Student: What is the starting design, and how does it sit on its target?

The target, a DUF721 domain-containing protein from Candidatus Magasanikbacteria: MNSMLDILNSRQNQSALVRGVTAAMIVTAANEILLKRFGKEILEHASAAYVRNETLCIACLSSIAAQEIKLIEQNFLDELNREIPRANLKKIRYLS

The starting minibinder: SKARRIATIKKQMKAVDREFSAFLKARGLDPEETLDNFAEYAANSSPESKAIVSLAVRMVKLIIELEEVEAEN

Backbone model:
Amino acid sequence: MNSMLDILNSRQNQSALVRGVTAAMIVTAANEILLKRFGKEILEHASAAYVRNETLCIACLSSIAAQEIKLIEQNFLDELNREIPRANLKKIRYLS
Amino acid sequence: SKARRIATIKKQMKAVDREFSAFLKARGLDPEETLDNFAEYAANSSPESKAIVSLAVRMVKLIIELEEVEAEN
């Protein structure tokens, strides 16, 4: 059985792991920022779901929640990109 | 020095690797399959999944740090 380091010696495997773990860190941090900025009630109407192609996807159950987050979209992205190495997020997609 | 910083980071990576490998072995989990299924662990809130994610985060931070140090002039 190869160790985790042996598997990661491939550049492709390291990149996949870095992307997957970074995506998980982004989703966790995004939900923390939602709680911090909007209070816990926002989490009944919105949650960060996943990252794909430098886009944070936030599942929104109401258009009001989506609009409130969109008003601070750039500040939201800036905070994530500042806190998480290699996040490199470009935009937010609001899913309904 | 750059060389000393690299050696320190690699030592830390070996320590995380030993901890990560021991954790997976105790649970009969294959490292390669764990990486392939990482999204499932990241979405799961069980203590086992959280531990796997935490170990992976520690390793990724070291990988990024090593890349940054190696790229310094």
């Amino acid at each position: 059985m190869n160790s985790m380091l042996d598997i990661l010696n491939s550049r492709q495997n390291q990149s996949a792991l870095v992307r997957g773990v970074t995506a998980a860190m982004i989703v966790t941090a995004a939900n923390e920022i939602l709680l911090k900025r909007f209070g816990k009630e926002i989490l009944e109407h919105a949650s960060a779901a996943y990252v794909r192609n430098e886009t944070l996807c936030i599942a929104c159950l109401s258009s009001i929640a989506a609009q409130e987050i969109k008003l601070i979209e750039q500040n939201f992205l800036d905070e994530l990109n500042r806190e998480i190495p290699r996040a490199n997020l470009k935009k937010i997609r609001y899913l309904s | 020095s750059k060389a000393r910083r690299i050696a320190t980071i690699k030592k830390q990576m070996k320590a995380v690797d030993r901890e990560f490998s021991a954790f997976l072995k105790a649970r009969g989990l294959d490292p390669e399959e764990t990486l392939d299924n990482f999204a499932e662990y990241a979405a799961n809130s069980s203590p086992e999944s959280k531990a796997i994610v935490s170990l992976a985060v520690r390793m990724v931070k070291l990988i990024i740090e090593l890349e940054e140090v190696e790229a310094e002039n």

Tutor: Its three helices meet a largely hydrophobic surface running from the target's Met1 to Met25. At one edge, binder Asp17 hydrogen-bonds to the target's backbone. At another, binder Glu67 forms a salt bridge with the target's Arg86. All structures and effects on binding here are computed predictions, not laboratory measurements.

Student: The first trial changes binder Val60 to Ile. In helix 3, the valine packs against the target's Leu17, Val18 and Val21. What happens?

Tutor: The mutation is predicted to weaken binding, and no reliable pose emerges. Valine probably fills this spot already, leaving no room for another carbon.

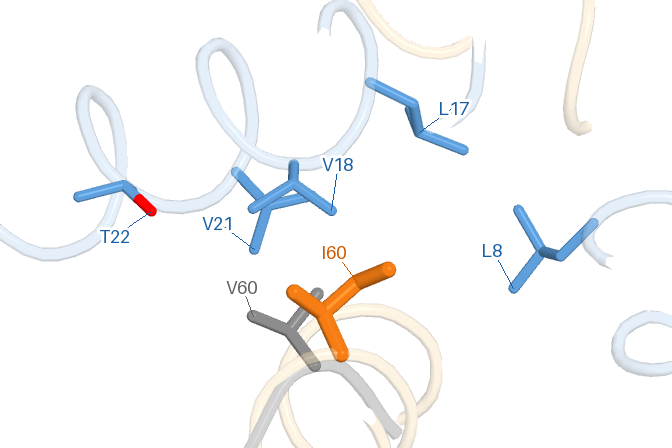
Val60 to Ile near target Leu17, Val18 and Val21, with the old side chain gray, the new one orange and target residues blue. Here and below, any dashes link polar atoms that lie close in one sampled model; the text counts only contacts that most of the models share.

Student: What about Pro31 to Gln, Met59 to Leu, Ile63 to Met and Glu68 to Tyr? The first three touch the target's Met1 and Ile7, Leu5, and Gln14 respectively, while Glu68 grazes its Arg86.

Tutor: This variant ranks worse than the working design, which is still the original. Its placement is uncertain, so the contacts cannot identify a culprit.

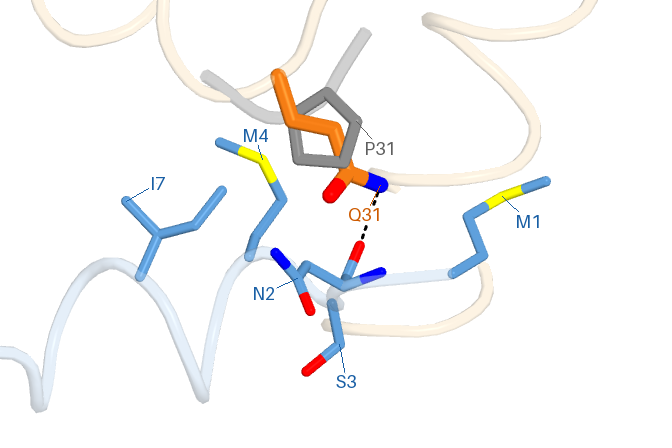
Pro31 to Gln beside target Met1, Met4 and Ile7.

Student: Binder Phe38, in helix 2, lies on the target's Gly20 and Val21. Suppose we change Phe38 to Leu?

Tutor: Predicted binding is about unchanged, so phenylalanine stays. Leucine keeps the Val21 contact and loses Gly20, suggesting that a smaller hydrophobic side chain can do the job.

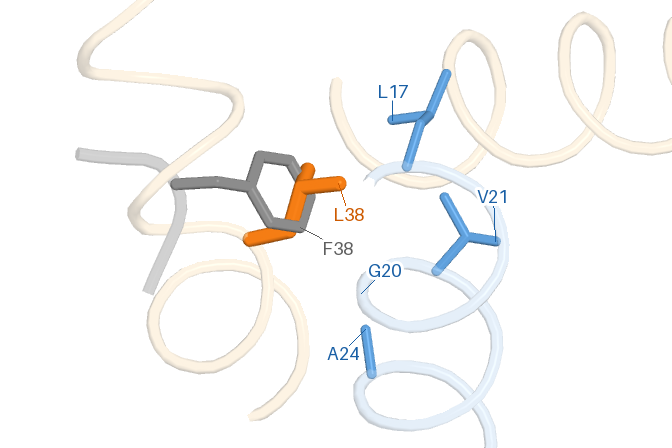
Phe38 to Leu near target Gly20 and Val21.

Student: Next come Thr8 to Ile, Pro31 to Ile, Phe38 to Tyr and Ala56 to Ile. Thr8 has no steady contact and Ala56 just brushes the target's Val21, while Pro31 and Phe38 sit as before.

Tutor: The set ranks about the same and is not kept. Ile31 retains proline's partners, Tyr38 meets the target's Leu17 and Val21, and Ile56 reaches its Met4. However, binder Val60 loses the target's Leu17 and Val18, so gains and losses may cancel.

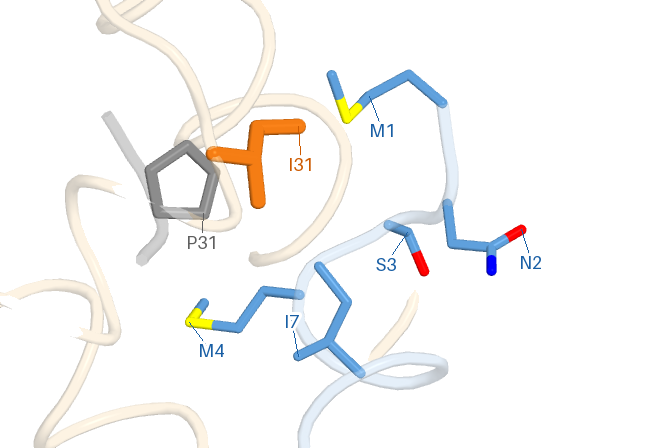
Pro31 to Ile beside target Met1 and Ile7.

Student: And Pro31 to Tyr, Val57 to Met and Glu67 to Ala? Besides proline's contacts, that involves Val57's packing on the target's Val21 and Met25, and the salt bridge to its Arg86.

Tutor: Together they are predicted to destabilize the complex, and the pose is unresolved. Alanine cannot form a salt bridge, but either larger side chain could also be responsible.

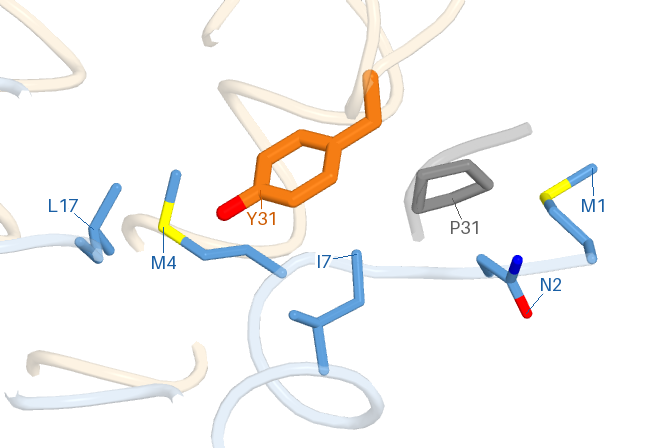
Pro31 to Tyr near target Met1, Met4 and Ile7.

Student: How about Pro31 to Val, Phe38 to Tyr and Ser45 to Gly? The first two cover the target's Met1 and Ile7, and Gly20 and Val21. Ser45 is in a loop, without a lasting contact.

Tutor: Little change in binding is expected, and the working design stands. Val31 shifts onto the target's Ser3 and Met4, and Tyr38 rests on its Val21. The packing seems rearranged rather than improved.

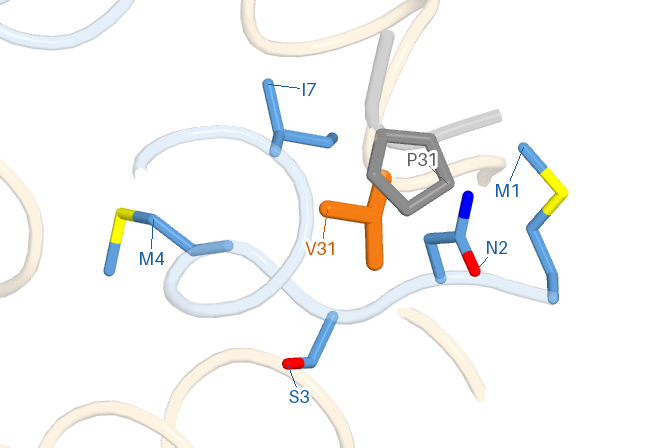
Pro31 to Val beside target Ser3 and Met4.

Student: Now take Met13 to Gly, Pro31 to Met, Ile63 to Ser and Ile64 to Pro. Met13 grazes the target's Leu5, Pro31 meets its Met1 and Ile7, Ile63 its Gln14, and Ile64 its Pro85 and Arg86.

Tutor: This is expected to be a weaker binder, with no dependable pose. Glycine and proline both tend to disrupt helices, so the binder's own fold may suffer.

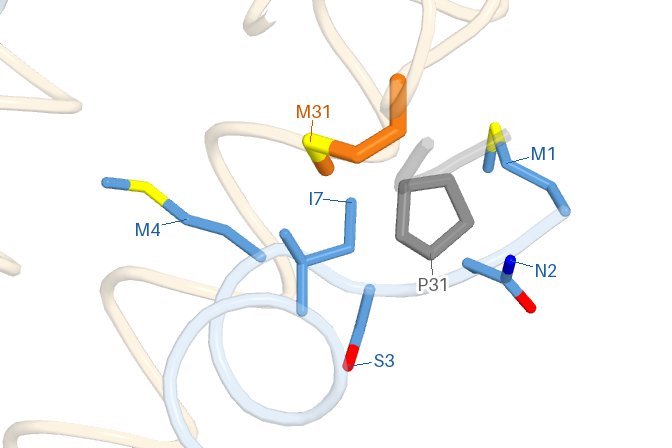
Pro31 to Met near target Met1 and Ile7.

Student: What of Phe20 to Ile, Leu24 to Phe, Phe38 to Gln and Glu67 to Tyr? Phe20 packs on the target's Met4, which Leu24 only skims. Phe38 covers its Val21 patch, and Glu67 pairs with its Arg86.

Tutor: The combination is predicted to impair binding, and its position is unclear. Putting polar glutamine on a hydrophobic patch and removing the salt bridge are both plausible costs.

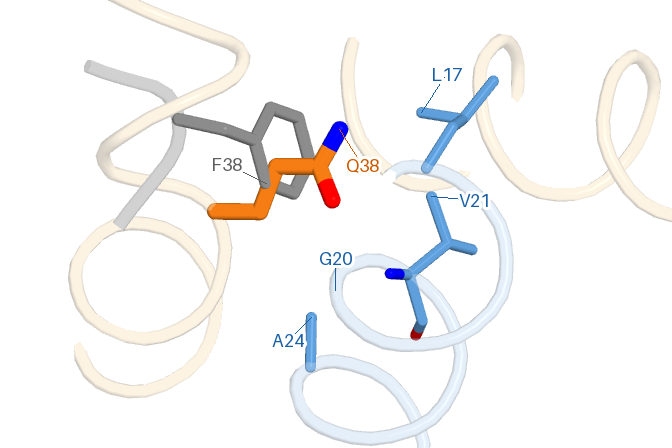
Phe38 to Gln near target Gly20 and Val21.

Student: Consider Asp17 to Arg, Pro31 to Tyr, Glu32 to Lys and Glu67 to Ser. Asp17 hydrogen-bonds to the target's Ser3 and the backbone of Met4 and Leu5. Pro31 and, faintly, Glu32 touch its Ile7, and Glu67 holds its Arg86.

Tutor: It ranks worse, without a trustworthy pose. Arginine cannot accept hydrogen bonds as aspartate does, and the salt bridge goes too, so both polar anchors are probably lost.

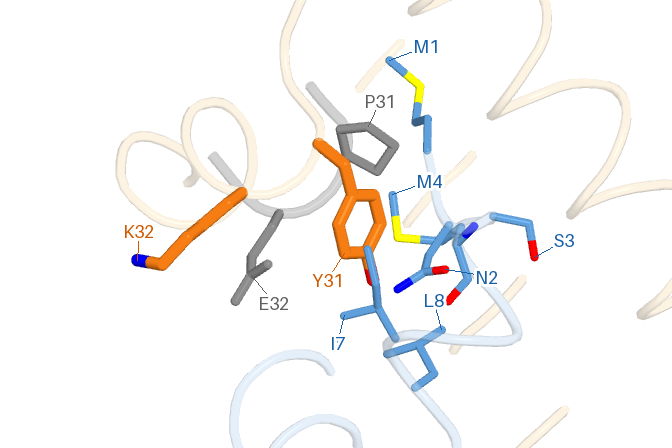
Pro31 to Tyr and Glu32 to Lys, overlaid on the earlier design's pose near target Met1 and Ile7.

Student: What does Phe38 to Met do alone, replacing the ring over the target's Gly20 and Val21?

Tutor: It is predicted to leave binding much as it is, and is not adopted. Methionine leans on the target's Leu17 instead. Again, this position seems to accept different hydrophobic shapes.

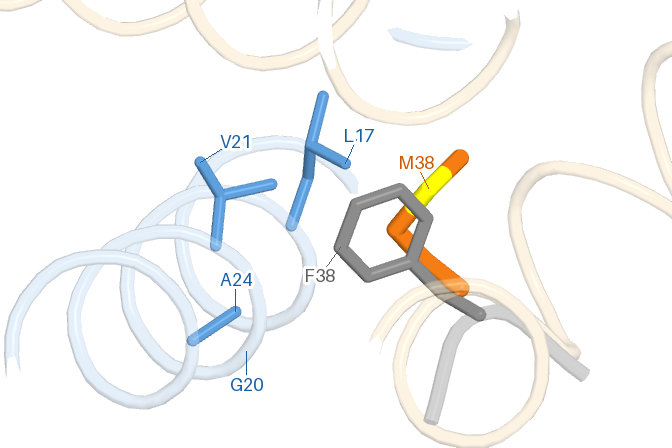
Phe38 to Met near target Leu17, Gly20 and Val21.

Student: And Lys14 to Trp, in helix 1, where the lysine scarcely reaches the target's Leu5?

Tutor: The ranking hardly moves, so lysine remains. Tryptophan does pack on that leucine, but a contact at the rim may bury too little to matter.

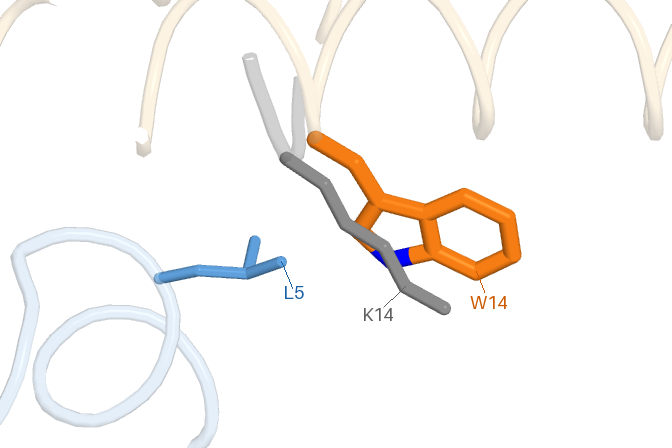
Lys14 to Trp beside target Leu5.

Student: Next are Asp17 to Ser, Lys50 to Arg and Val57 to Thr. Asp17 bonds to the target's Ser3, Met4 and Leu5, Lys50 has no steady partner, and Val57 touches the target's Val21 and Met25.

Tutor: This is expected to be a much stronger binder, and it becomes the working design. Ser17 keeps the backbone hydrogen bonds but drops the one to Ser3. Thr57 touches the target's Val21, and Arg50 stays clear. Binder Lys14, Glu32 and Phe38 gain packing on the target's Leu5, Ile7 and Leu17 respectively. A small, neutral serine may allow closer seating, though no mutation is tested alone.

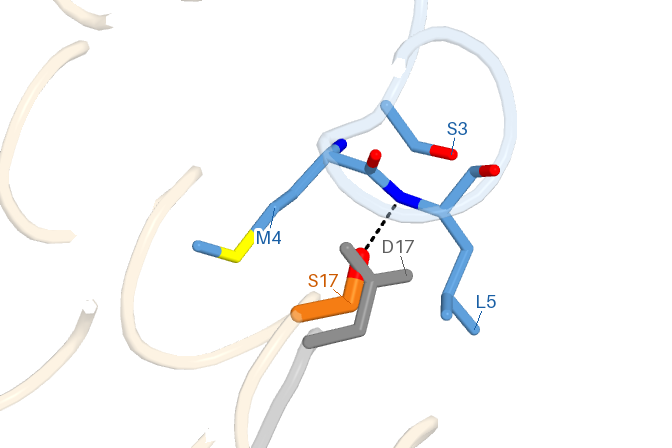
Asp17 to Ser beside target Ser3, Met4 and Leu5.

Student: One helical turn along, binder Ser21 lightly touches the target's Ser3 and Met4. What about Ser21 to Asp?

Tutor: It is predicted to strengthen binding and is carried forward. Asp21 packs on the target's Ser3 and takes over from Ser17 the hydrogen bond to the Met4 backbone. Met4 begins a target helix, where exposed backbone NH groups and a partial positive charge probably suit a carboxylate.

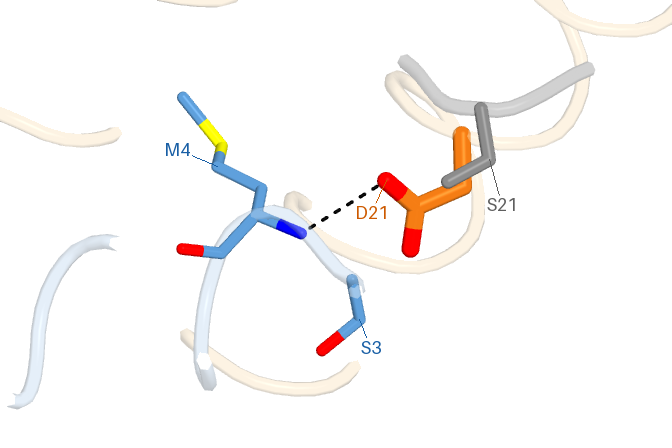
Ser21 to Asp beside target Ser3 and Met4.

Student: Then Phe38 to Tyr, Val60 to Leu and Ile64 to Ala? Phe38 and Val60 now share the target's Leu17 and Val21, and Ile64 rests on its Arg86.

Tutor: These are predicted to destabilize the complex greatly, leaving no credible pose. Tyr38 appears in earlier neutral variants, so suspicion falls on crowding at 60, as with isoleucine, or lost packing at 64.

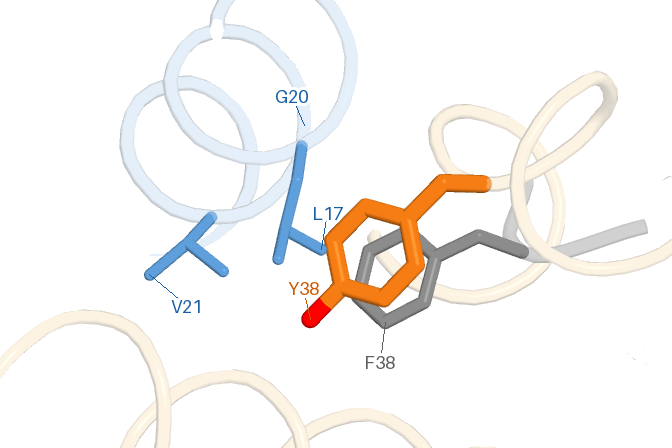
Phe38 to Tyr near target Leu17, Gly20 and Val21.

Student: How do Asp21 to Asn, Phe38 to Tyr and Ala42 to Tyr fare? Asp21 bonds to the target's Met4, Phe38 covers its Leu17, Gly20 and Val21, and Ala42 brushes its Ala24.

Tutor: The variant ranks worse. Yet Asn21 bonds to the backbone of the target's Asn2 and Met4, Tyr38 keeps the packing, and Tyr42 hydrogen-bonds to the target's Thr28 and Ala24 backbone. These contacts don't explain the decline, though losing aspartate's charge might.

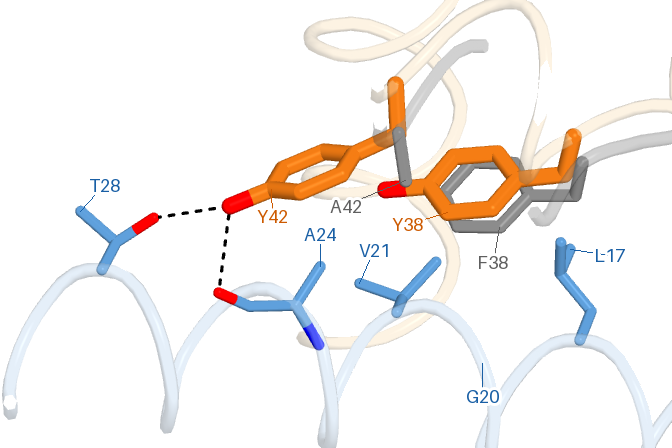
Phe38 to Tyr and Ala42 to Tyr near target Leu17, Val21, Ala24 and Thr28.

Student: Suppose Asp21 to Asn and Ala42 to Glu, at those same sites, come with Pro31 to His and Glu32 to Trp? Pro31 now only grazes the target's Asn2 and Ile7, while Glu32 packs on that isoleucine.

Tutor: The set is predicted to impair binding severely, and no pose is convincing. Bulky rings may crowd the target's Ile7, and the charge at 21 is again missing.

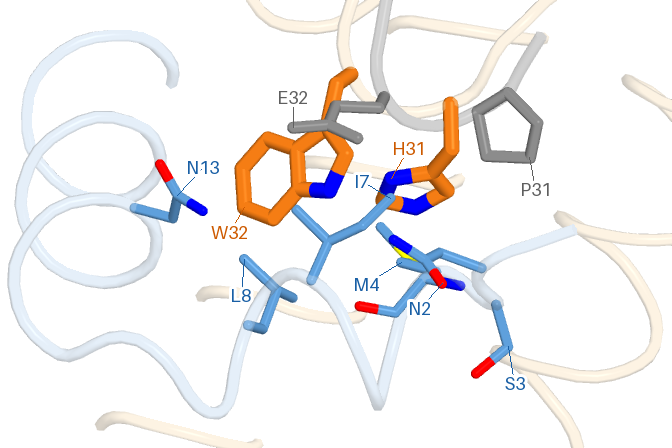
Glu32 to Trp and Pro31 to His, overlaid on the earlier design's pose near target Asn2, Met4 and Ile7.

Student: What about Leu24 to Val, Pro31 to Val, Glu32 to Lys and Glu68 to Asp? Leu24 and Glu68 now lack steady contacts, and the other two adjoin the target's Ile7.

Tutor: They are predicted to improve binding, giving a new working design. Val31 packs on the target's Met4 and Ile7, Lys32 keeps the Ile7 contact, and Val24 stays clear. Asp68 adds a salt bridge to the target's Arg86. Both packing and charge pairing could contribute, although Val31 also appears in an earlier neutral set.

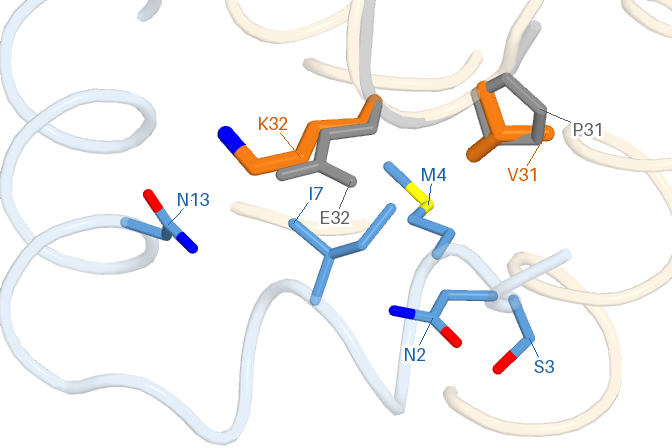
Pro31 to Val and Glu32 to Lys near target Met4 and Ile7.

Student: And Asp21 to Arg, Lys32 to Met and Asp68 to Asn? These residues engage the target's Met4 backbone, Ile7 and Arg86 respectively.

Tutor: The result is expected to be a far weaker binder, with no settled pose. Arginine probably suits the positive helix end poorly, and neutral asparagine cannot form a salt bridge.

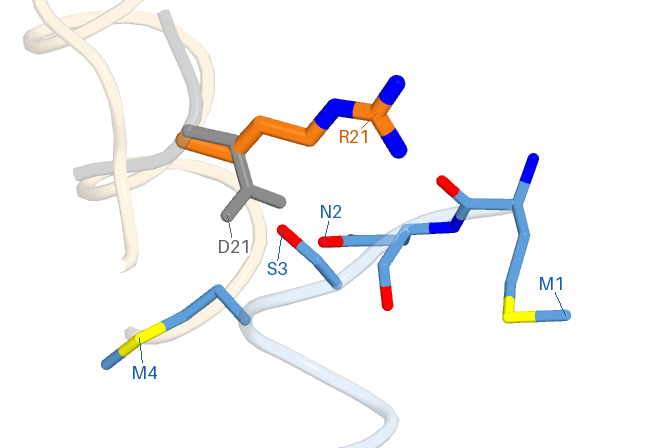
Asp21 to Arg near target Ser3 and Met4.

Student: Which design comes out best overall?

Tutor: The one carrying Asp17 to Ser, Ser21 to Asp, Leu24 to Val, Pro31 to Val, Glu32 to Lys, Lys50 to Arg, Val57 to Thr and Glu68 to Asp. It ranks far better than the start, with a confidently predicted interface.

Its sequence: SKARRIATIKKQMKAVSREFDAFVKARGLDVKETLDNFAEYAANSSPESRAIVSLATRMVKLIIELEDVEAEN

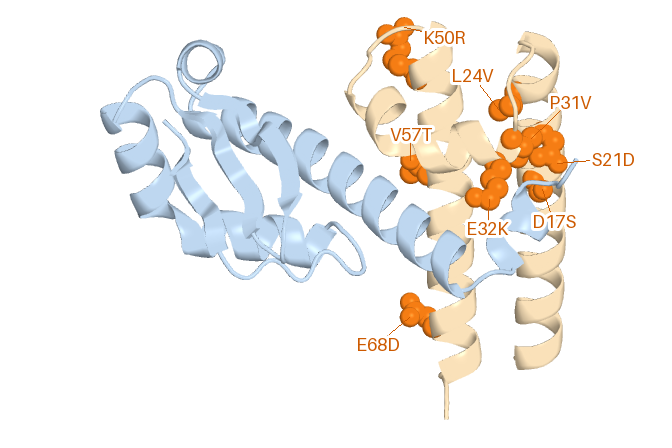
The whole final complex, with the target pale blue, the binder pale orange and side chains that differ from the start as orange spheres.

Student: So what does this target want from a binder?

Tutor: The predictions favor small hydrogen-bond acceptors facing the target's Met4 and Leu5 backbone: serine at binder position 17 and, on direct evidence, aspartate at 21. Binder Phe20, Val31, Leu35 and Met59 supply hydrophobic packing around the target's Met4. Against the target's Leu17 to Val21 stretch, position 60 prefers valine, while 38 accepts phenylalanine, leucine or methionine. At the target's Arg86, the favored arrangement is packing from binder Ile64 with acidic residues at 67 and 68.

Avoid enlarging binder Val60. On less certain evidence from combined mutations, also avoid arginine at 17 or 21, large or polar residues at 31, helix breakers, and losing the acids at 21, 67 or 68. Extra contacts at the rim do not by themselves improve predicted binding.